Mutating a nanobody against archaeal Rpb4

The target is the RNA polymerase subunit Rpb4 from a Thermoplasmata archaeon, or possibly one domain of it: MRTSQKEAEKLIKALMEHERITESLAFKIVEIWPTHEDDVKAIFAKERFTLKDDEIKDIIQKVADHEKTTKK

The starting binder is a 125-residue nanobody: DVQLVESGGGLVNPGGSLRLSCAASGRTFGVILMGWFRQAPGKEREFVVAIRRSGKKYDAVSLEGRFTISRDNAKNTVYLQINSLRPEDTAVYYCASSSYYGSDDPKEESDFQYWGQGTLVTVSS

Backbone model:
């Protein structure tokens, strides 16, 4: 795991506050740890829905926020 | 950045009710926790209620269920319904939010990232 297990669990919980993010998708986000919009788009490429730009940016920001708490 | 603006405060008689509102603006899609704190004259700011985007609610046990939070995700707004108002409920009420998950029981100021300026509720004695 690229971050603490505790922070990974918090990131999963934060992501799953959004109805369309399944547990499987949340685990994939933690595994990939996306930093660019293209990474997020690839994670969701096979989903029946398309993320809006704001949604993609929120996922990147959430990953960055949870990385901040593990490094500081 | 998220900005929070409270409204609905005012003067009310004991036993009355008030509904406070908190409108969020800015990067609001990512906000997953919103809540209310209050600070009475001469006291420390204390937790009142909070609600997650999913609808999960947290309340201060000492307030005996007189404080009800609800959330309208489409309007990025939370509401605080205060019933059976007492003189000790006189305080400045602050809205707070977080885009970070934090604790499983998020009742501390450190669980919240962004804060409003507050709205005054005065219960006449």

The site is almost entirely helical. On the target, Lys10, Lys13, Ala14 and Glu17 form one side, followed by His18 in a loop, and a stretch from Asp54 to His66 forms the other. Numbering runs sequentially along each chain and follows no antibody scheme. Every structure and binding outcome here comes from computation rather than experiment.

All three of the nanobody's binding loops take part at the start. CDR1 brings Phe29, Gly30 and Ile32, CDR2 brings Arg52, Arg53 and Ser54, and CDR3 brings Tyr100, Tyr101 and Asp104. Each mutant is built on the running best, initially this design, and compared with it.

The first mutant pairs Ile32Arg in CDR1 with Tyr100His in CDR3, and predicted binding is weakened relative to the running best. Ile32 rests against the target's Ala14 and Glu17, and Tyr100 against its His66. The mutant cannot be placed reliably, so there are no new contacts to read. A long, charged arginine may be a poor fit over the small Ala14, but either mutation could be responsible.

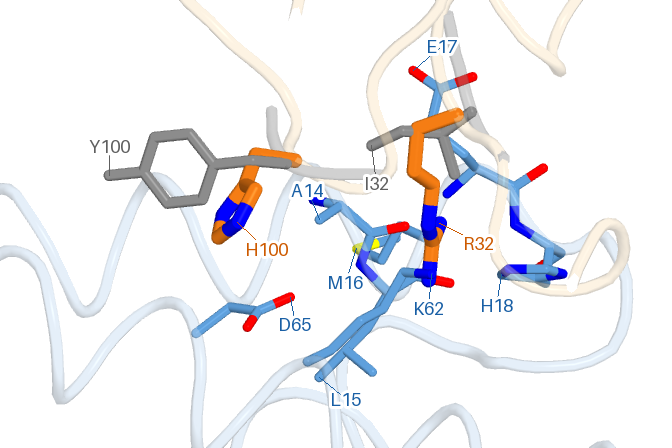
Ile32Arg and Tyr100His overlaid on the earlier pose near target Ala14, Glu17 and Asp65, with old side chains gray, new ones orange and target residues blue. Dashes in these pictures mark polar contacts in a single prediction; a bond that most other predictions lack is treated as absent in the text.

In silico, Phe29Leu with Asp111Glu should lower affinity. The Phe29 ring in CDR1 lies against the target's His18, Glu55 and Asp58, whereas Asp111 in CDR3 has no steady contact. With the mutant's pose uncertain, loss of the ring is the more obvious suspect, though an indirect effect of Glu111 on its loop remains possible.

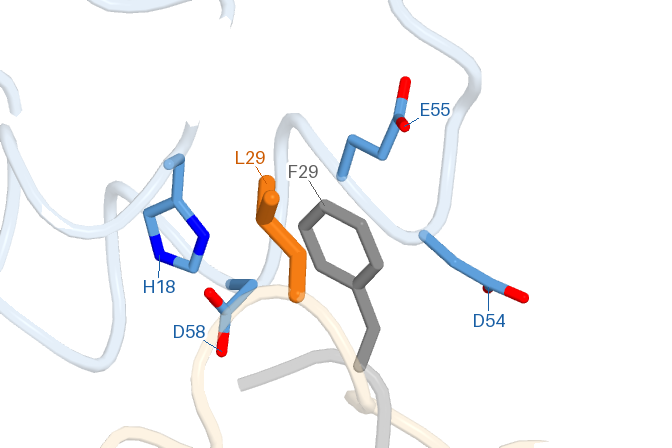
Phe29Leu beside target His18, Asp54, Glu55 and Asp58.

The prediction for Ser54Ala in CDR2 places it above the running best. Serine makes two kinds of hydrogen bond to the target's Glu17, through its backbone and through its hydroxyl. Alanine keeps the backbone bond and sets its methyl group against the glutamate. An exposed hydroxyl can bond to water about as well as to a partner, so it may have been worth little here. Ala54 is carried forward.

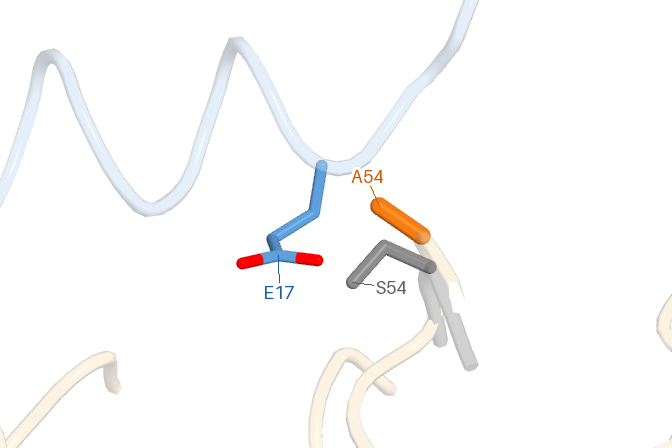
Ser54Ala next to target Glu17.

Gly30Arg, in CDR1, looks like a large downgrade in the calculation. The Gly30 backbone hydrogen-bonds to the target's Lys62, and the arginine mutant finds no dependable pose. Glycine lets a main chain approach closely and bend in ways other residues resist, and arginine probably spoils one or both.

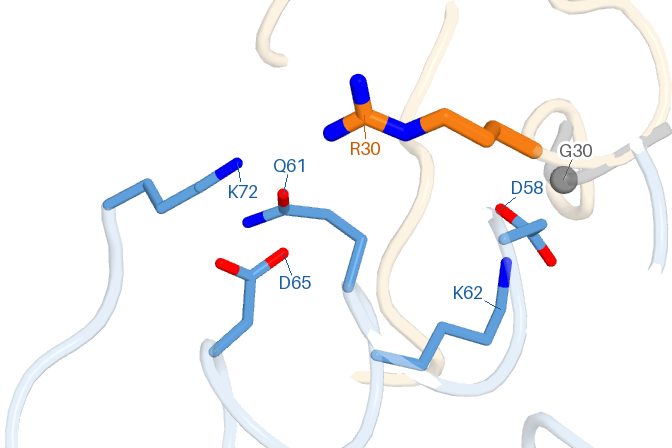
Gly30Arg overlaid on the earlier pose near target Asp58, Gln61, Lys62 and Asp65.

With Tyr100Lys, predicted binding deteriorates. In the running best, Tyr100 leans on the target's His66 and also hydrogen-bonds to its Glu7. Lysine could in principle pair with that glutamate, but no convincing complex emerges. A positive charge may be unwelcome so near the target's Lys10.

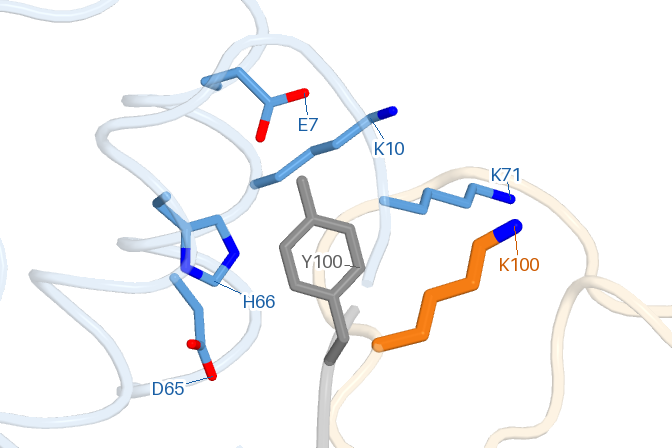
Tyr100Lys overlaid on the earlier pose near target Glu7, Lys10, Asp65 and His66.

Phe29Leu together with Ala54Ser gives weaker predicted binding than the running best. The mutant gives up the ring that meets the target's His18, Glu55 and Asp58, along with the methyl against Glu17, and its placement is unresolved. Restoring serine undoes an earlier gain, so the cost of the leucine itself is unclear.

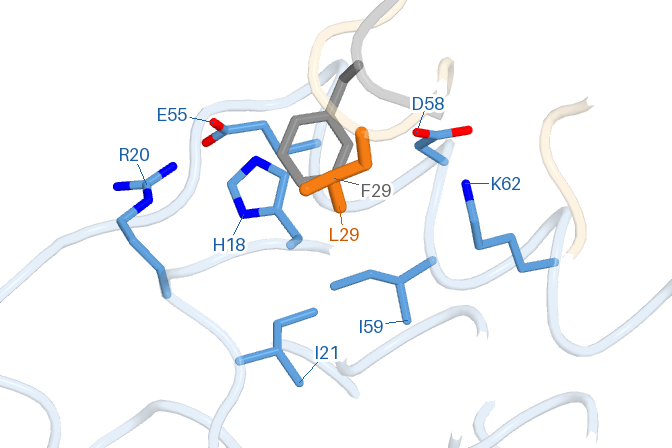
Phe29Leu among target His18, Glu55, Asp58 and Lys62.

Combining Arg27Leu in CDR1 with Asp104Asn in CDR3 should lower affinity sharply, according to the model. Arg27 only grazes the target's Lys57, Asp58 and Gln61, while Asp104 forms a salt bridge with its Lys13. Both charges disappear, and no reliable pose remains. Neutral asparagine cannot make that salt bridge, but this mutant cannot tell us which loss matters more.

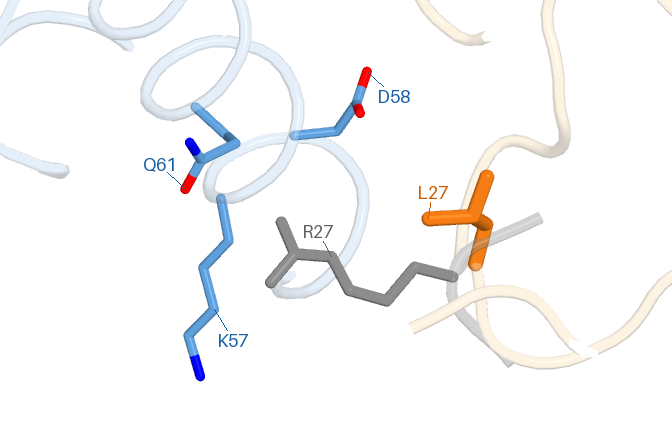
Arg27Leu overlaid on the earlier pose near target Lys57, Asp58 and Gln61.

Val31Ile in CDR1 with Tyr100Leu is computed to sit above the running best. Residue 31 makes no steady target contact in either form. Leu100 lies against the target's Asp65, replacing the tyrosine's contacts with Glu7 and His66, and the binder's Ile32 now also reaches the target's His18. Leucine may fit this edge better, or Ile31 may subtly reshape CDR1. The credit cannot be divided, and both mutations are carried forward.

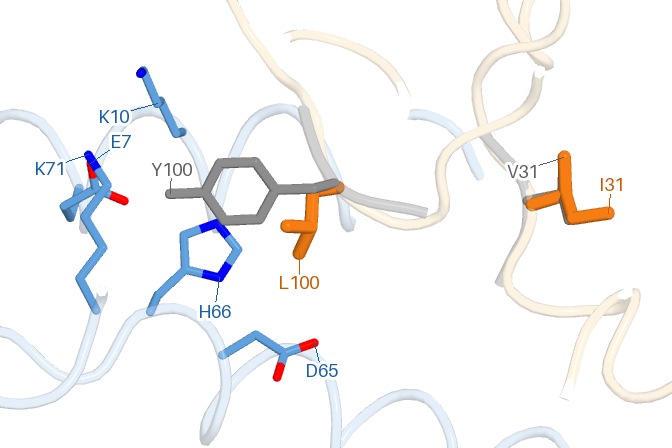
Tyr100Leu and Val31Ile, with target Glu7, Lys10, Asp65 and His66.

One residue along CDR3, Tyr101Leu looks like a major downgrade in silico. Tyr101 spreads across the target's Lys10, Lys13 and Ala14, where a flat ring can cover the alanine and the hydrocarbon stems of the lysines. The leucine mutant has no well-defined pose, which suggests that being hydrophobic is not enough at this position.

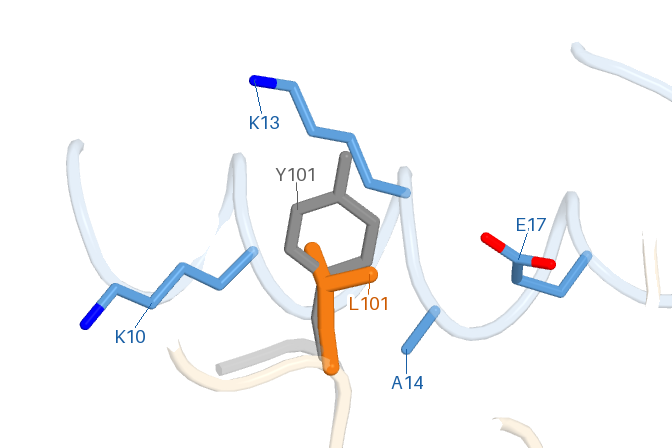
Tyr101Leu facing target Lys10, Lys13, Ala14 and Glu17.

For Gly30Phe, modelled binding deteriorates severely. The backbone hydrogen bond to the target's Lys62 can no longer be confirmed, because the nanobody is not placed with any certainty. Phenylalanine is uncharged and fares badly just as arginine does, pointing to a lack of room or a need for glycine's flexibility.

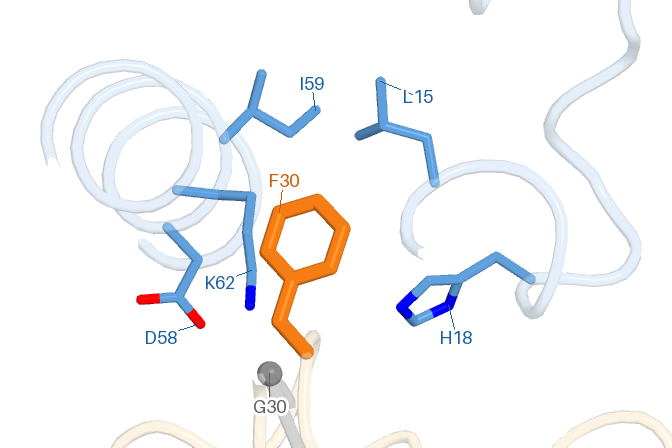
Gly30Phe among target Leu15, His18, Asp58 and Lys62.

Gly30Lys with Arg53Ser in CDR2 is predicted to bind far more weakly than the running best. Besides the glycine's bond to Lys62, this puts at risk Arg53, which lies along the target's Glu17 and His18 and hydrogen-bonds to the histidine. The mutant's binding mode is undetermined. Serine is probably too short to replace those contacts, but changing Gly30 could account for the result alone.

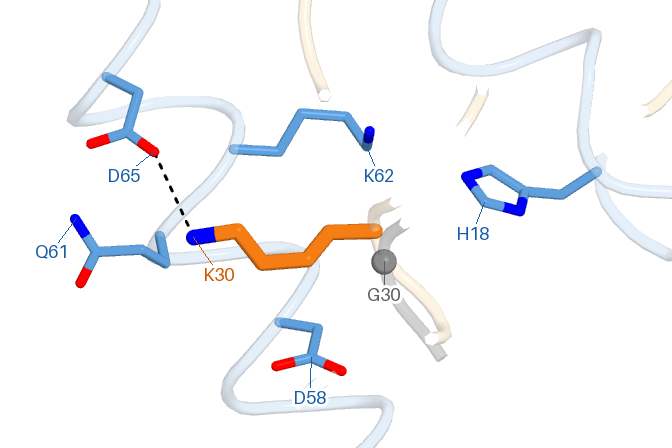
Gly30Lys near target His18, Asp58, Lys62 and Asp65.

In silico, Leu100Val should reduce affinity. Valine keeps the contact with the target's Asp65 and adds one with His66, while across the interface the binder's Phe29 loses touch with His18. The shorter side chain, branched close to the backbone, may shift how the nanobody sits, but the contacts do not clearly explain the drop.

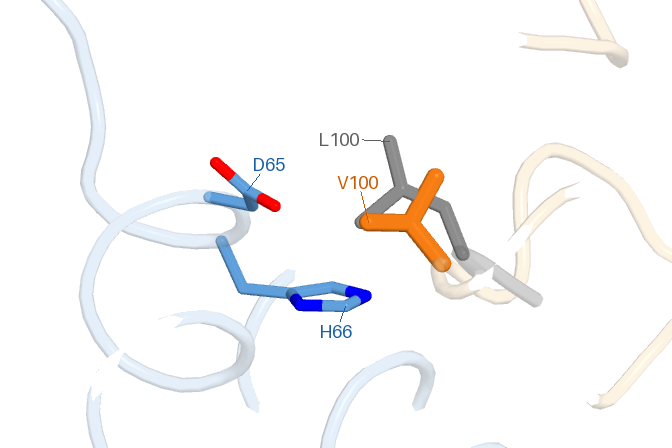
Leu100Val beside target Asp65 and His66.

The calculation puts Phe29Val above the running best. Valine keeps the contacts with the target's Glu55 and Asp58 and exchanges His18 for Asp54. Losing His18 at this position is therefore not harmful in itself. Smaller size is an incomplete explanation, since both Leu29 mutants fare worse, albeit with other mutations present. Valine's particular compact shape may suit this part of the helix, and Val29 is carried forward.

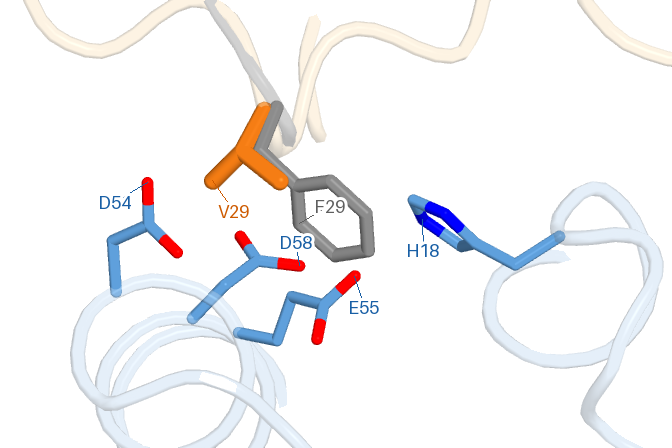
Phe29Val with target His18, Asp54, Glu55 and Asp58.

Tyr101Trp comes out of the modelling as a steep downgrade. Tryptophan offers an even broader aromatic face to the target's Lys10, Lys13 and Ala14, yet the mutant does not settle into a credible pose. Taken with the leucine result, this suggests a requirement for tyrosine's size and shape, or perhaps its hydroxyl.

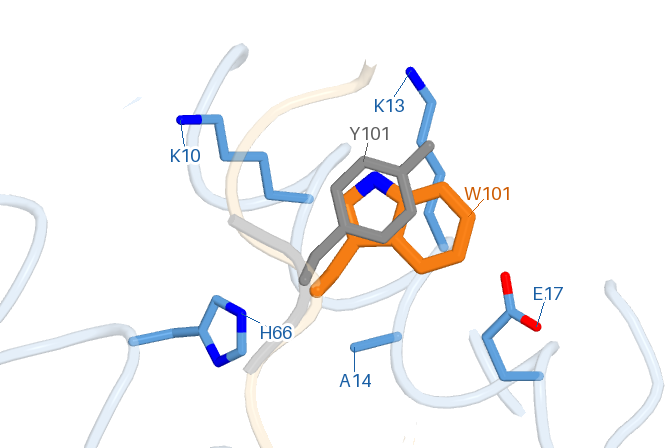
Tyr101Trp overlaid on the earlier pose near target Lys10, Lys13 and Ala14.

With Arg52Glu in CDR2, expected binding falls a long way. Arg52 lies against the target's Glu17, and although the model shows no salt bridge, their charges are complementary. The mutant cannot be positioned with confidence. Repulsion between the two glutamates is the simplest inference.

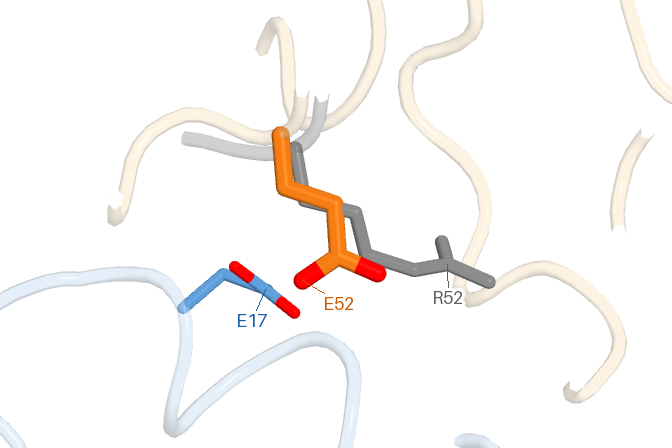
Arg52Glu overlaid on the earlier pose beside target Glu17.

Gly30Pro with Ile32Asp leaves predicted binding greatly weakened, with no trustworthy pose. Proline restricts the backbone that bonds to the target's Lys62. Aspartate puts a negative charge where isoleucine covers Ala14, Glu17 and His18, right beside a target carboxylate. Either mutation could plausibly do the damage.

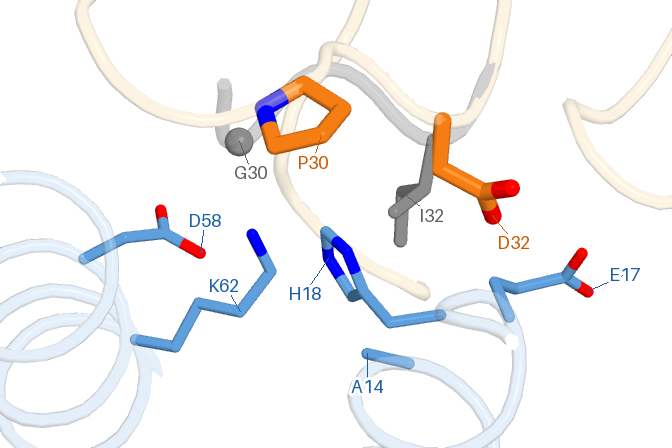
Gly30Pro and Ile32Asp overlaid on the earlier pose near target Ala14, Glu17, His18 and Lys62.

The model says Ala54Asn with Tyr101Gln should cut affinity heavily. Polar amides replace both the methyl against the target's Glu17 and the ring across Lys10, Lys13 and Ala14, and the resulting arrangement is uncertain. The other Tyr101 mutants make glutamine the likelier cause, though Asn54 is not tested alone.

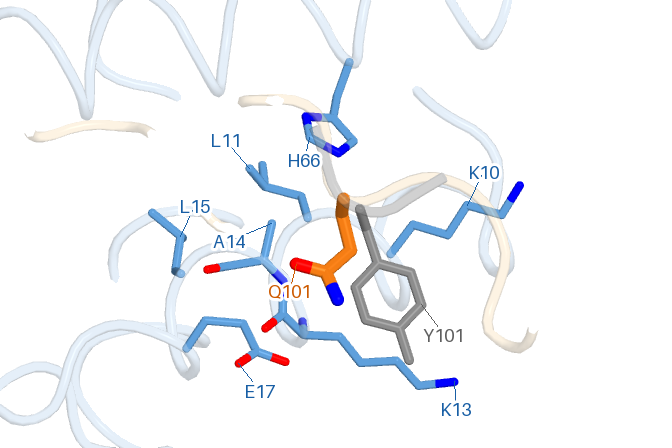
Tyr101Gln overlaid on the earlier pose near target Lys10, Lys13, Ala14 and Glu17.

Arg27Leu on its own is computed to fall far below the running best, again without a reliable pose. By now Arg27 merely brushes the target's Gln61, so direct contacts do not explain the result. The arginine may support the shape of CDR1 or be attracted to the nearby acidic residues from a distance. This also means that the earlier loss with Asp104Asn cannot be pinned on the broken salt bridge.

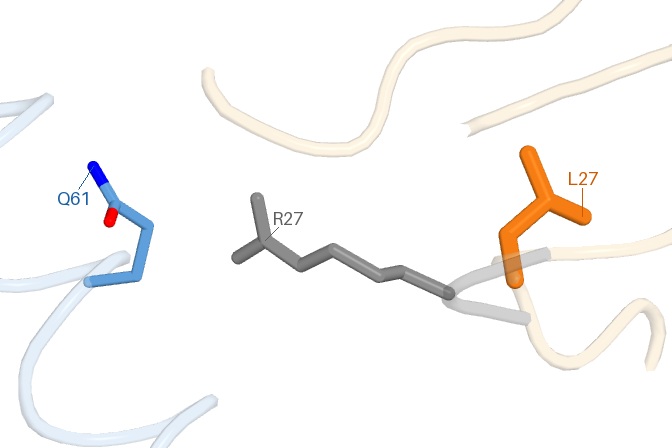
Arg27Leu overlaid on the earlier pose beside target Gln61.

The best design overall carries Phe29Val, Val31Ile, Ser54Ala and Tyr100Leu: DVQLVESGGGLVNPGGSLRLSCAASGRTVGIILMGWFRQAPGKEREFVVAIRRAGKKYDAVSLEGRFTISRDNAKNTVYLQINSLRPEDTAVYYCASSSLYGSDDPKEESDFQYWGQGTLVTVSS

Its predicted binding is far better than the starting design's, though the modelled interface is only moderately certain. In this model Leu100 rests on the target's His66, and the backbones of the binder's Ser99 and Gly102 hydrogen-bond to the target's Lys62 and Lys10, respectively.

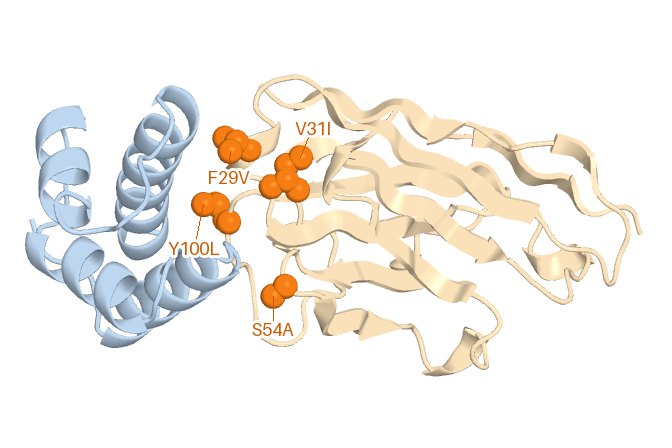
The final complex, with the target pale blue, the binder pale orange and the side chains that differ from the start shown as orange spheres.

For this target, the predictions favor a binder that keeps glycine at 30, with its backbone bonded to the target's Lys62, and tyrosine at 101, across Lys10, Lys13 and Ala14. They favor arginine at 52 beside Glu17, and at 27 despite its slight contact. The binder's Ile32 over Ala14, Arg53 along Glu17 and His18, and Asp104 opposite Lys13 also carry the interface and seem worth keeping, although none is tested alone.

Around that core, the predictions prefer modest nonpolar side chains: valine at 29 against the target's acidic Asp54, Glu55 and Asp58, alanine at 54 against Glu17, and leucine at 100 near Asp65 and His66, introduced together with Ile31. They argue against bulk at 30, against smaller or larger substitutes for Tyr101, against lysine or valine at 100, and against a negative charge facing the target's Glu17.